# Mutations in a minibinder against glucosyl-3-phosphoglycerate phosphatase

An aspartate on a helix of the target, paired with binder arginines, marks the binding site in this glucosyl-3-phosphoglycerate phosphatase from Alphaproteobacteria. The starting design, a helical minibinder of 65 residues, meets the target through its first and third helices and its C-terminal tail. All structures and binding effects described here are computed, not measured.

Target sequence: MNDFPKIWFLRHGETEWNAEGRIQGQMESDLTERGIAQAHHQAELVRPILQREAPPCLVSPLRRAQQTAKIALGGAAFDTDPRLAEVQAGVFQGLTRAEIAATYPEIHARAQTNLDLFCAAPEGEGYATFHARVLTLLQALKAPTLIVAHGLWGQVMRGIICGLDYDELADLPNEQGCVYRLENGCETALR

Starting design: MLTREQRRKVARLRRLAEAEQTPRGQELLRRALALGDDLSDAFFAELDAWIEDVQEARFRREGNN

Here is the predicted structure of the unmutated complex.
């Protein structure tokens, strides 16, 4: 059995580039009004967790995750961990899917998921490196932990904890505005 | 007989239909279960089109990461 501590996972709220369909990776855009509302809903879900269990909170260094955490954690302290950053998507960062299809048609045609696409980006970090840093962070956790990070980061983490293969984890939904609880090799979405 | 690639697509249909719960996905899943190895090229073309629609809907709903 995988022996990871309990995790509460929050994907950052919607950003301007999410709304525009533009790939971010490690590039930045601000939360939209909807993204701010999503972070406030997460705050309602997280408040009893912080009051009753008070887990350490780790947040991605990327601005959208920091903005979400400032709202969702309601002023509770958190630490920043660079291993929580979203996959670095190389030359695809800043492009829409249409621009990728036009410029890199063979890569676009082979990609069956967003994880495929982001990890196939020329000059990007690639899946092996990305998976390894997610796993390394999870293996370092010593106690129940709350994490604020990204969709693909979360998808890989959920796959590792739940024992999913690549095809399975790459098809996981990446809902914004909820809290995923990972415990005993299973996930539950709090809404 | 289904190819390995076709079997992976049917497995994917099951996962996505369960996750998305749309009438079109459920209809495709029912046909796949009923026909087994007798699934046609036309079925797989329909399945490919539906998977593209799911990806686009997820993209609009969830955005890129």
């Amino acid at each position: 059995m995988n022996d990871f501590p309990k995790i509460w996972f929050l994907r950052h709220g919607e950003t301007e580039w999410n709304a525009e369909g533009r790939i971010q990776g490690q590039m930045e855009s601000d939360l939209t009004e909807r993204g701010i509302a999503q972070a406030h809903h997460q705050a309602e879900l997280v408040r009893p967790i912080l009051q009753r269990e008070a887990p350490p909170c780790l947040v991605s260094p990327l601005r959208r995750a920091q903005q979400t955490a400032k709202i969702a954690l309601g002023g509770a302290a958190f630490d920043t961990d660079p291993r929580l950053a979203e996959v670095q998507a190389g030359v695809f960062q800043g492009l829409t899917r249409a621009e990728i299809a036009a410029t890199y048609p063979e890569i676009h045609a082979r990609a069956q998921t967003n994880l495929d696409l982001f990890c196939a980006a020329p000059e990007g970090e690639g899946y092996a490196t990305f998976h390894a840093r997610v796993l390394t962070l999870l293996q370092a956790l010593k106690a129940p932990t709350l994490i604020v990070a990204h969709g693909l980061w979360g998808q890989v983490m959920r796959g590792i904890i739940c024992g999913l293969d690549y095809d399975e984890l790459a098809d996981l939904p990446n809902e914004q505005g909820c809290v995923y609880r990972l415990e005993n090799g299973c996930e539950t979405a709090l809404r | 007989m289904l190819t390995r690639e076709q079997r992976r697509k049917v497995a994917r249909l099951r996962r996505l239909a369960e996750a998305e719960q749309t009438p079109r996905g459920q209809e495709l899943l029912r046909r796949a279960l009923a026909l087994g190895d007798d699934l046609s090229d036309a079925f797989f073309a329909e399945l490919d089109a539906w998977i593209e629609d799911v990806q686009e809907a997820r993209f609009r709903r969830e955005g890129n990461n």

Each step mutates the working design, the best so far, and is compared with it. Mutations always refer to the binder.

## Step 1: L16R

L16, in the first helix, rests against the site's aspartate, target D171. Put simply, L16R is predicted to make the binder stick less tightly, and it is dropped. The arginine forms a salt bridge with D171 and a hydrogen bond to the target Q112 backbone, while binder R12 loses its own bond to that backbone. The arginines may compete for the same partners.

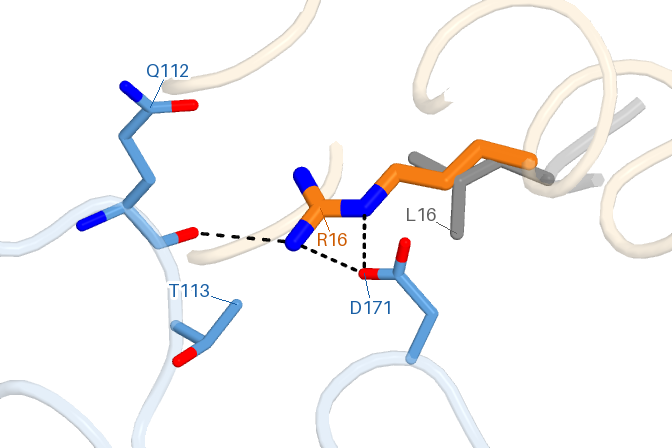
L16R near target Q112, T113 and D171, with the old side chain gray, the new one orange and target residues blue. The close-ups each come from a single predicted structure, whose polar contacts are dashed; the description keeps to bonds found in a majority of the models.

## Step 2: R12E+N65L

Binder R12 forms a salt bridge with target D171 and bonds to the Q112 backbone. The terminal N65 hydrogen-bonds to target R11 and R64 and touches G151 and L152. The variant's modelled grip is far looser, and it is discarded. No reliable binding arrangement emerges, and this pair alone cannot show which mutation is responsible.

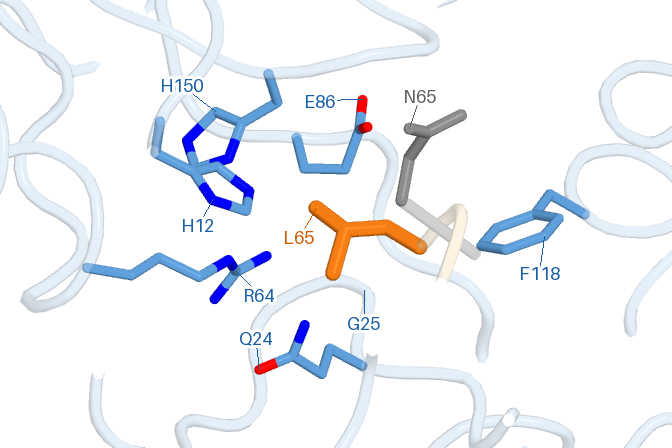
N65L among target H12, Q24, R64, E86 and F118.

## Step 3: R12E

This step replaces only R12, the partner of target D171 and Q112. Adding R12E should make binding much weaker, so the arginine stays. The binder again has no dependable placement, probably because glutamate turns attraction to D171 into repulsion. This mutation could by itself account for step 2.

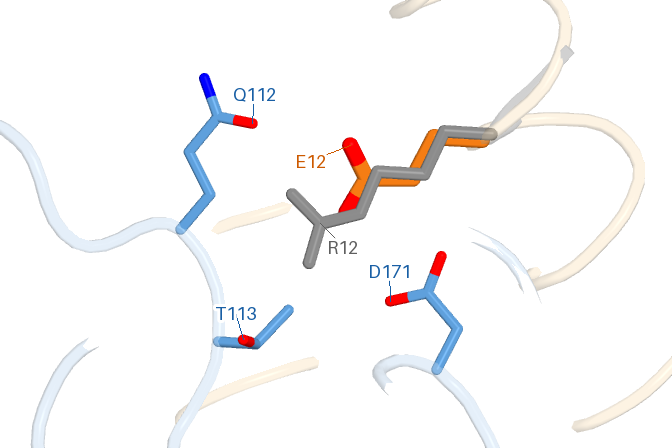
R12E laid onto the earlier design's pose, beside target Q112, T113 and D171.

## Step 4: E62D

E62, in the third helix, lies against target P173 and N174, bonds to the N174 backbone, and uses its own backbone to bond to target R11. E62D produces essentially unaltered predicted binding and is not adopted. The shorter aspartate keeps only the R11 bond, suggesting that the glutamate's other contacts contribute little here.

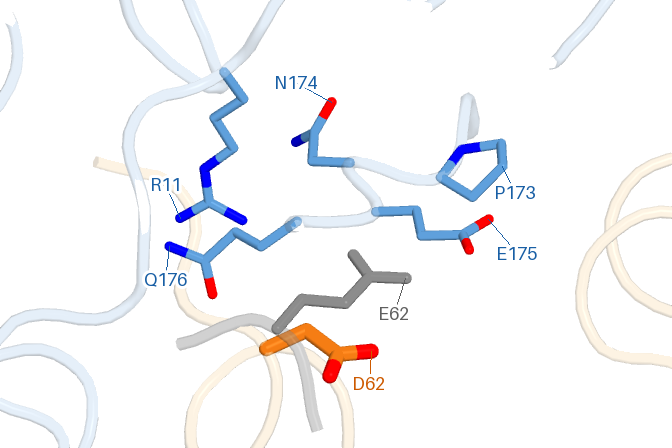
E62D near target R11, P173 and N174.

## Step 5: R12N+R15Q

Both arginines form salt bridges with target D171, and R15 also touches E168 and bonds to the D167 backbone. With R12N+R15Q in place, computed binding is far weaker, and the pair is rejected. The model finds no convincing pose. Neutral amides can donate hydrogen bonds but presumably cannot replace positive charge at this acidic patch.

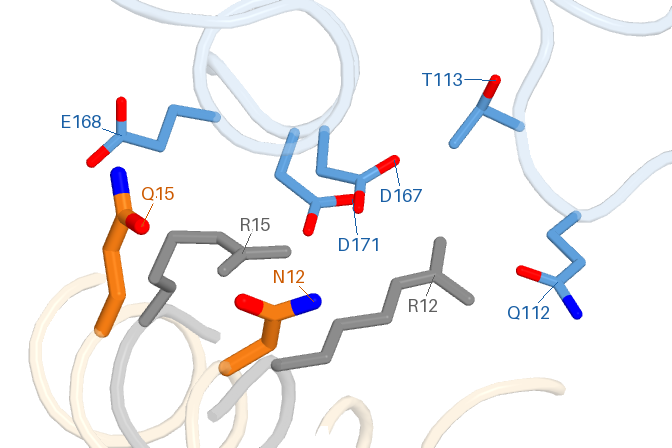
R12N+R15Q laid onto the earlier design's pose, near target Q112, D167, E168 and D171.

## Step 6: R12Y

Tyrosine replaces the arginine that links target Q112 and D171. The binder is expected to stick less tightly, so R12Y is set aside. The ring contacts target Q112, T113 and D171 and hydrogen-bonds to D171, but the salt bridge is gone, as is the bond from binder R58 to the D171 backbone. Bulk and hydrogen bonding appear to substitute only partly for charge.

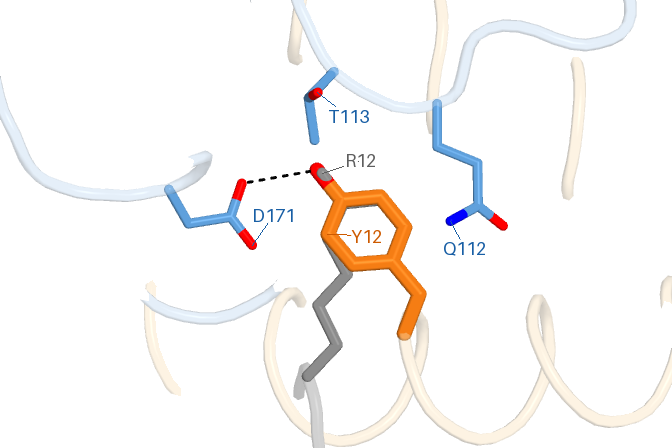
R12Y beside target Q112, T113 and D171.

## Step 7: A19Y

A19, further along the first helix, has no consistent contact with the target. The A19Y variant's predicted grip is tighter, and it becomes the working design. Tyrosine settles against target D171, L172 and P173, while binder R58 loses touch with P173. The ring likely covers surface that alanine is too small to reach.

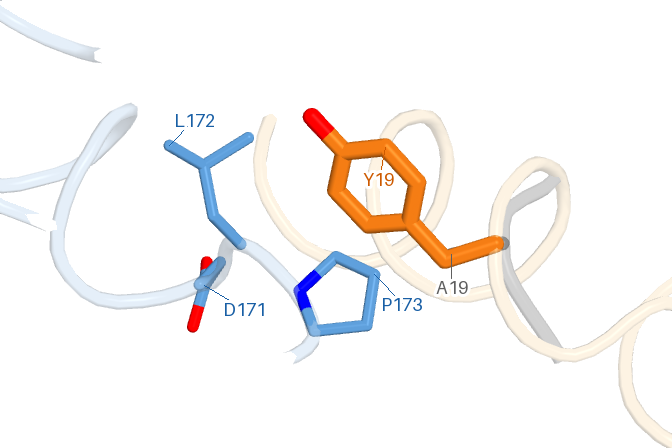
A19Y against target D171, L172 and P173.

## Step 8: F59W+N65D

In the working design, F59 in the third helix touches target R97 and N114. N65 contacts target I23, Q24 and F118 and hydrogen-bonds to H12, R22, Q24 and R64. Adding both mutations should make binding tighter, and they are carried forward.

Tryptophan extends the contact to target I23 and L117, plausibly burying more hydrophobic surface. D65 retains the backbone bond to target R64 but sits near the like-charged E86, so its contacts offer no clear explanation. Neither mutation can be credited alone.

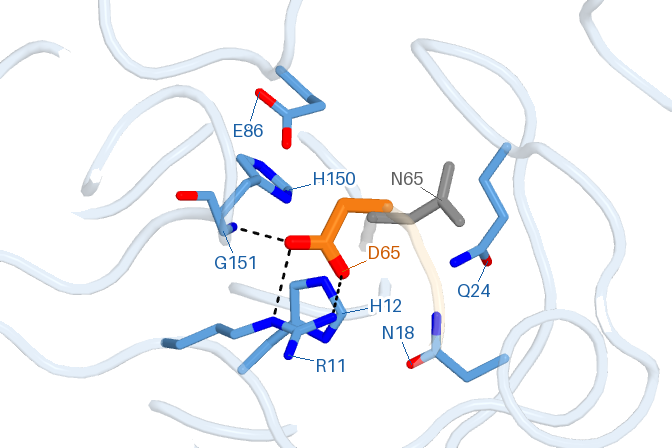
N65D among target R11, H12, Q24, E86 and H150.

## Step 9: A45S+N64H

A45, in the third helix, makes no steady target contact. N64, in the tail, touches target F118 and hydrogen-bonds to N18, Q24 and N114. The pair produces tighter modelled binding and joins the working design.

S45 remains away from the target. H64 fits among target G21, I23, R97, N114 and F118, bonding to N114 and the G21 backbone, and binder R58 gains a bond to the target L172 backbone. The histidine's broader contact is the likelier cause, although it is not isolated.

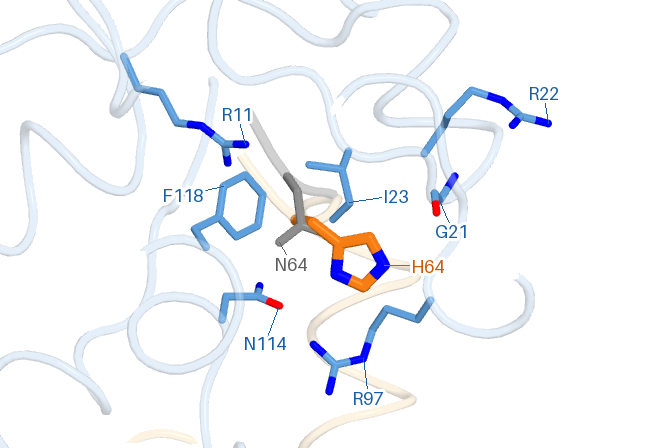
N64H among target G21, I23, R97, N114 and F118.

## Step 10: W59R+H64L

W59 and H64 both touch target R97 and bond to N114, and H64 also reaches G21, I23 and F118. With W59R+H64L in place, predicted binding is about the same, and the working design stands. R59 lies against target R97 despite their like charges, while L64 contacts target G21, R22, R97 and F118. Rings seem dispensable here, though opposing effects could be cancelling.

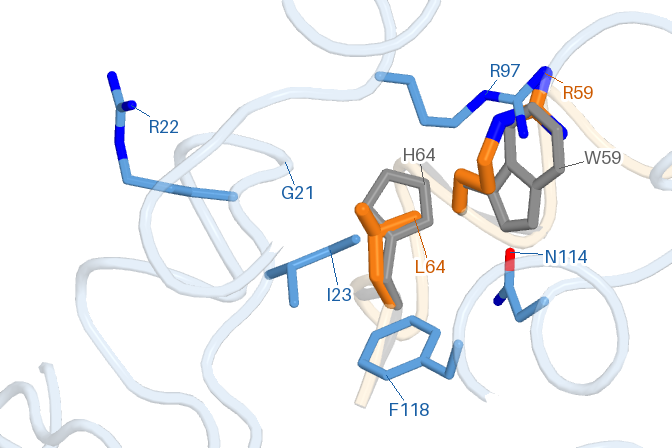
W59R+H64L near target G21, R22, R97, N114 and F118.

## Step 11: R8Y+R61I

R8, in the first helix, forms a salt bridge with target D167, whereas R61, in the third, only grazes target R34 and Q176. The mutations are predicted to make the binder stick far less tightly and are dropped. Both new side chains scarcely reach the target, and binder Q55 and R58 lose backbone partners at target Q112 and L172. Losing the D167 bridge is a plausible cause, but R61I may contribute.

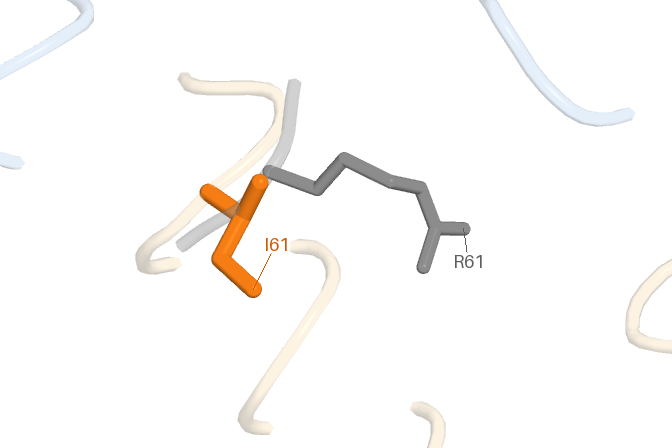
R61I, with no target residue close enough to be drawn.

## Step 12: E62D+H64N

E62 lies along target P173 and N174, and H64 sits among G21, I23, R97, N114 and F118. The variant's computed grip is looser, so both residues stay. D62 again keeps only its backbone bond to target R11. N64 bonds to target N18, G21 and Q24 but no longer reaches R97 or N114. Since E62D alone changes little in step 4, suspicion falls on H64N, although the surrounding design now differs.

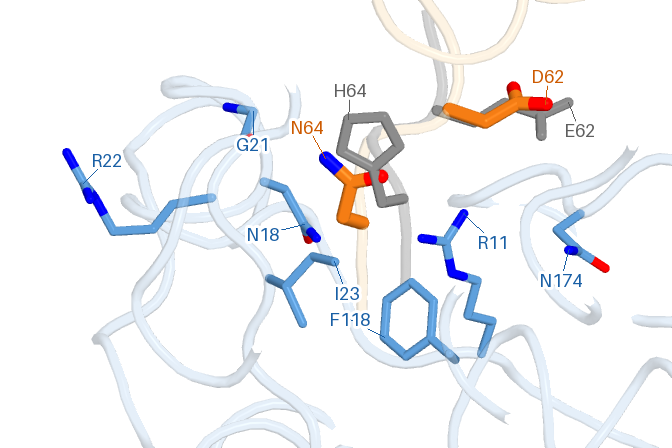
E62D+H64N near target R11, N18, G21, I23, F118 and N174.

## Step 13: R8H+R12H

R8 and R12 form salt bridges with target D167 and D171, respectively. Adding R8H+R12H should make binding much weaker, and neither is retained. The histidines hydrogen-bond to the same aspartates, but both bridges and the bond from position 12 to target Q112 disappear. Histidine, shorter and mostly neutral, probably complements these acids poorly.

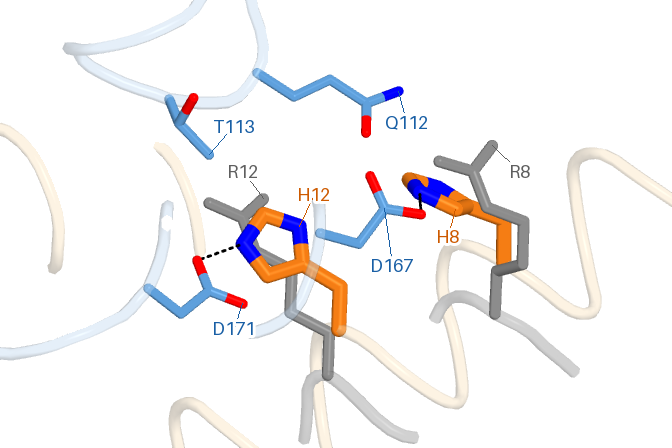
R8H+R12H beside target Q112, D167 and D171.

## Step 14: Y19N+D65Y

Y19 covers target D171, L172 and P173. D65 now bonds to target H12, Q24 and G25 and touches E86, F118 and L152. Y19N+D65Y produces far weaker predicted binding and is discarded. N19 only brushes the target, while Y65 trades the aspartate's hydrogen bonds for one to target N174. Lost ring contact at 19 and a rearranged tail may both matter.

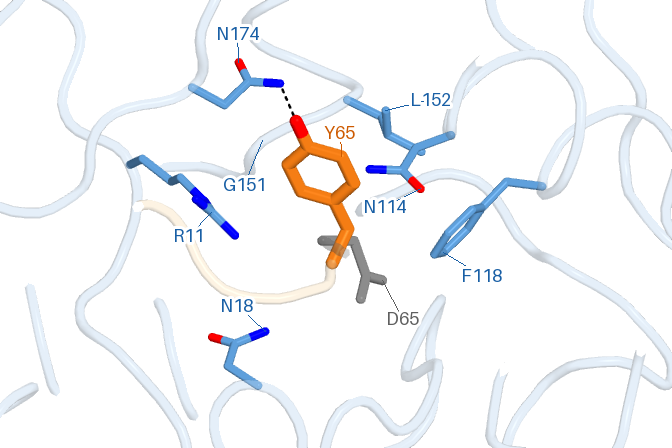
D65Y among target R11, N114, F118, L152 and N174.

## Step 15: R58Y

R58, in the third helix, bonds to the backbone of target D171 and L172 and leans on P173. With R58Y in place, modelled binding is far weaker, so arginine is kept. Tyrosine merely skims P173, and binder H64 loses contact with target R97 and F118. Arginine's ability to donate hydrogen bonds to neighboring carbonyls likely steadies the helix and the tail beyond it.

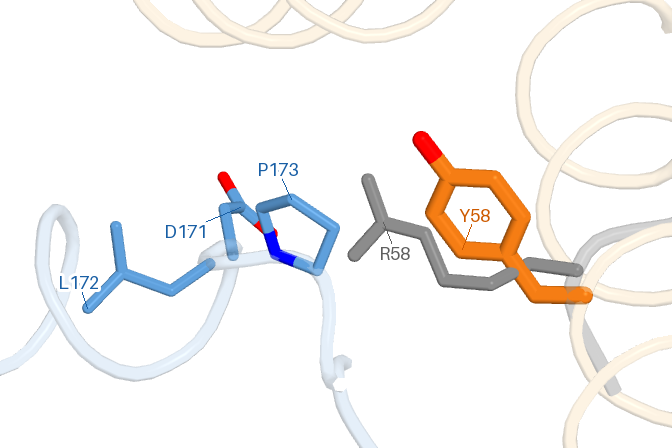
R58Y beside target D171, L172 and P173.

## Step 16: Y19Q+D65H

These mutations replace the ring over target D171 to P173 and the aspartate bonded to target H12, Q24 and G25. The binder is expected to stick much less tightly, and the pair is rejected. Q19 and H65 make only glancing contacts, and binder H64 slips away from target N114 and F118. As in step 14, the two positions' effects cannot be separated.

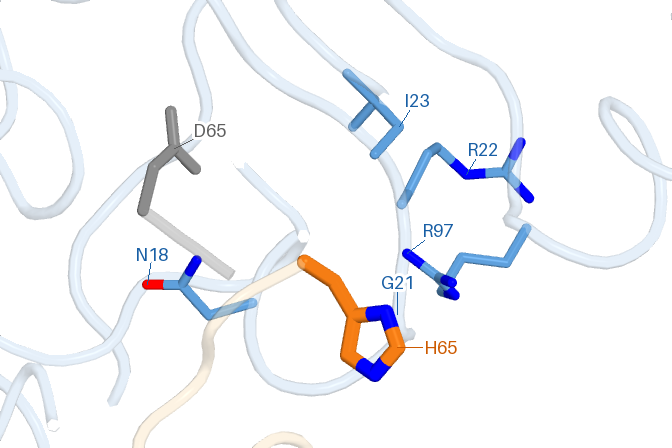
D65H near target N18, G21, R22, I23 and R97, with the old binder laid onto the new pose.

## Final design

The best design comes from step 9 and carries A19Y+A45S+F59W+N64H+N65D. Its interface is confidently modelled, and it is predicted to bind far better than the starting design.

Final sequence: MLTREQRRKVARLRRLAEYEQTPRGQELLRRALALGDDLSDAFFSELDAWIEDVQEARWRREGHD

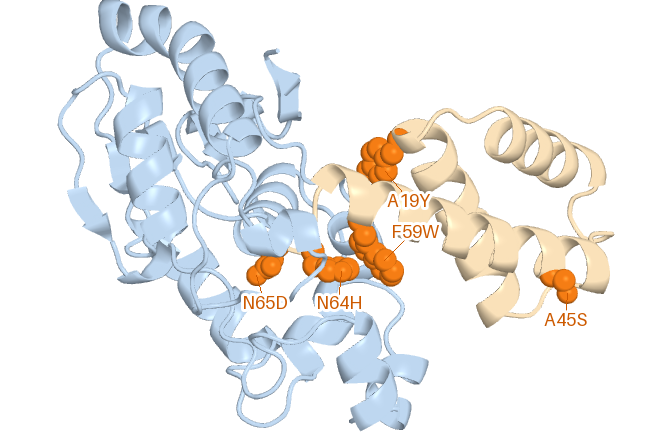
The final complex, with the target pale blue, the binder pale orange and side chains that differ from the start as orange spheres.

## What the target wants from a binder

The predictions favor arginines along the first helix, facing target D167, E168 and D171. The evidence is clearest at binder position 12, while positions 8 and 15 are changed only in pairs. They also favor tyrosine at 19 over target L172 and P173, and arginine at 58 to engage the adjacent backbone.

Near target R97, N114 and F118, the favored combination is W59 with H64, though R59 with L64 does about as well. Aspartate at 65 belongs to the best design, but its individual contribution is unresolved. Position 62 tolerates either acid in the starting design.

The predictions argue against acidic or neutral replacements at 12, an extra arginine at 16 and tyrosine at 58. Amides at 19 combined with rings at 65 are also best avoided.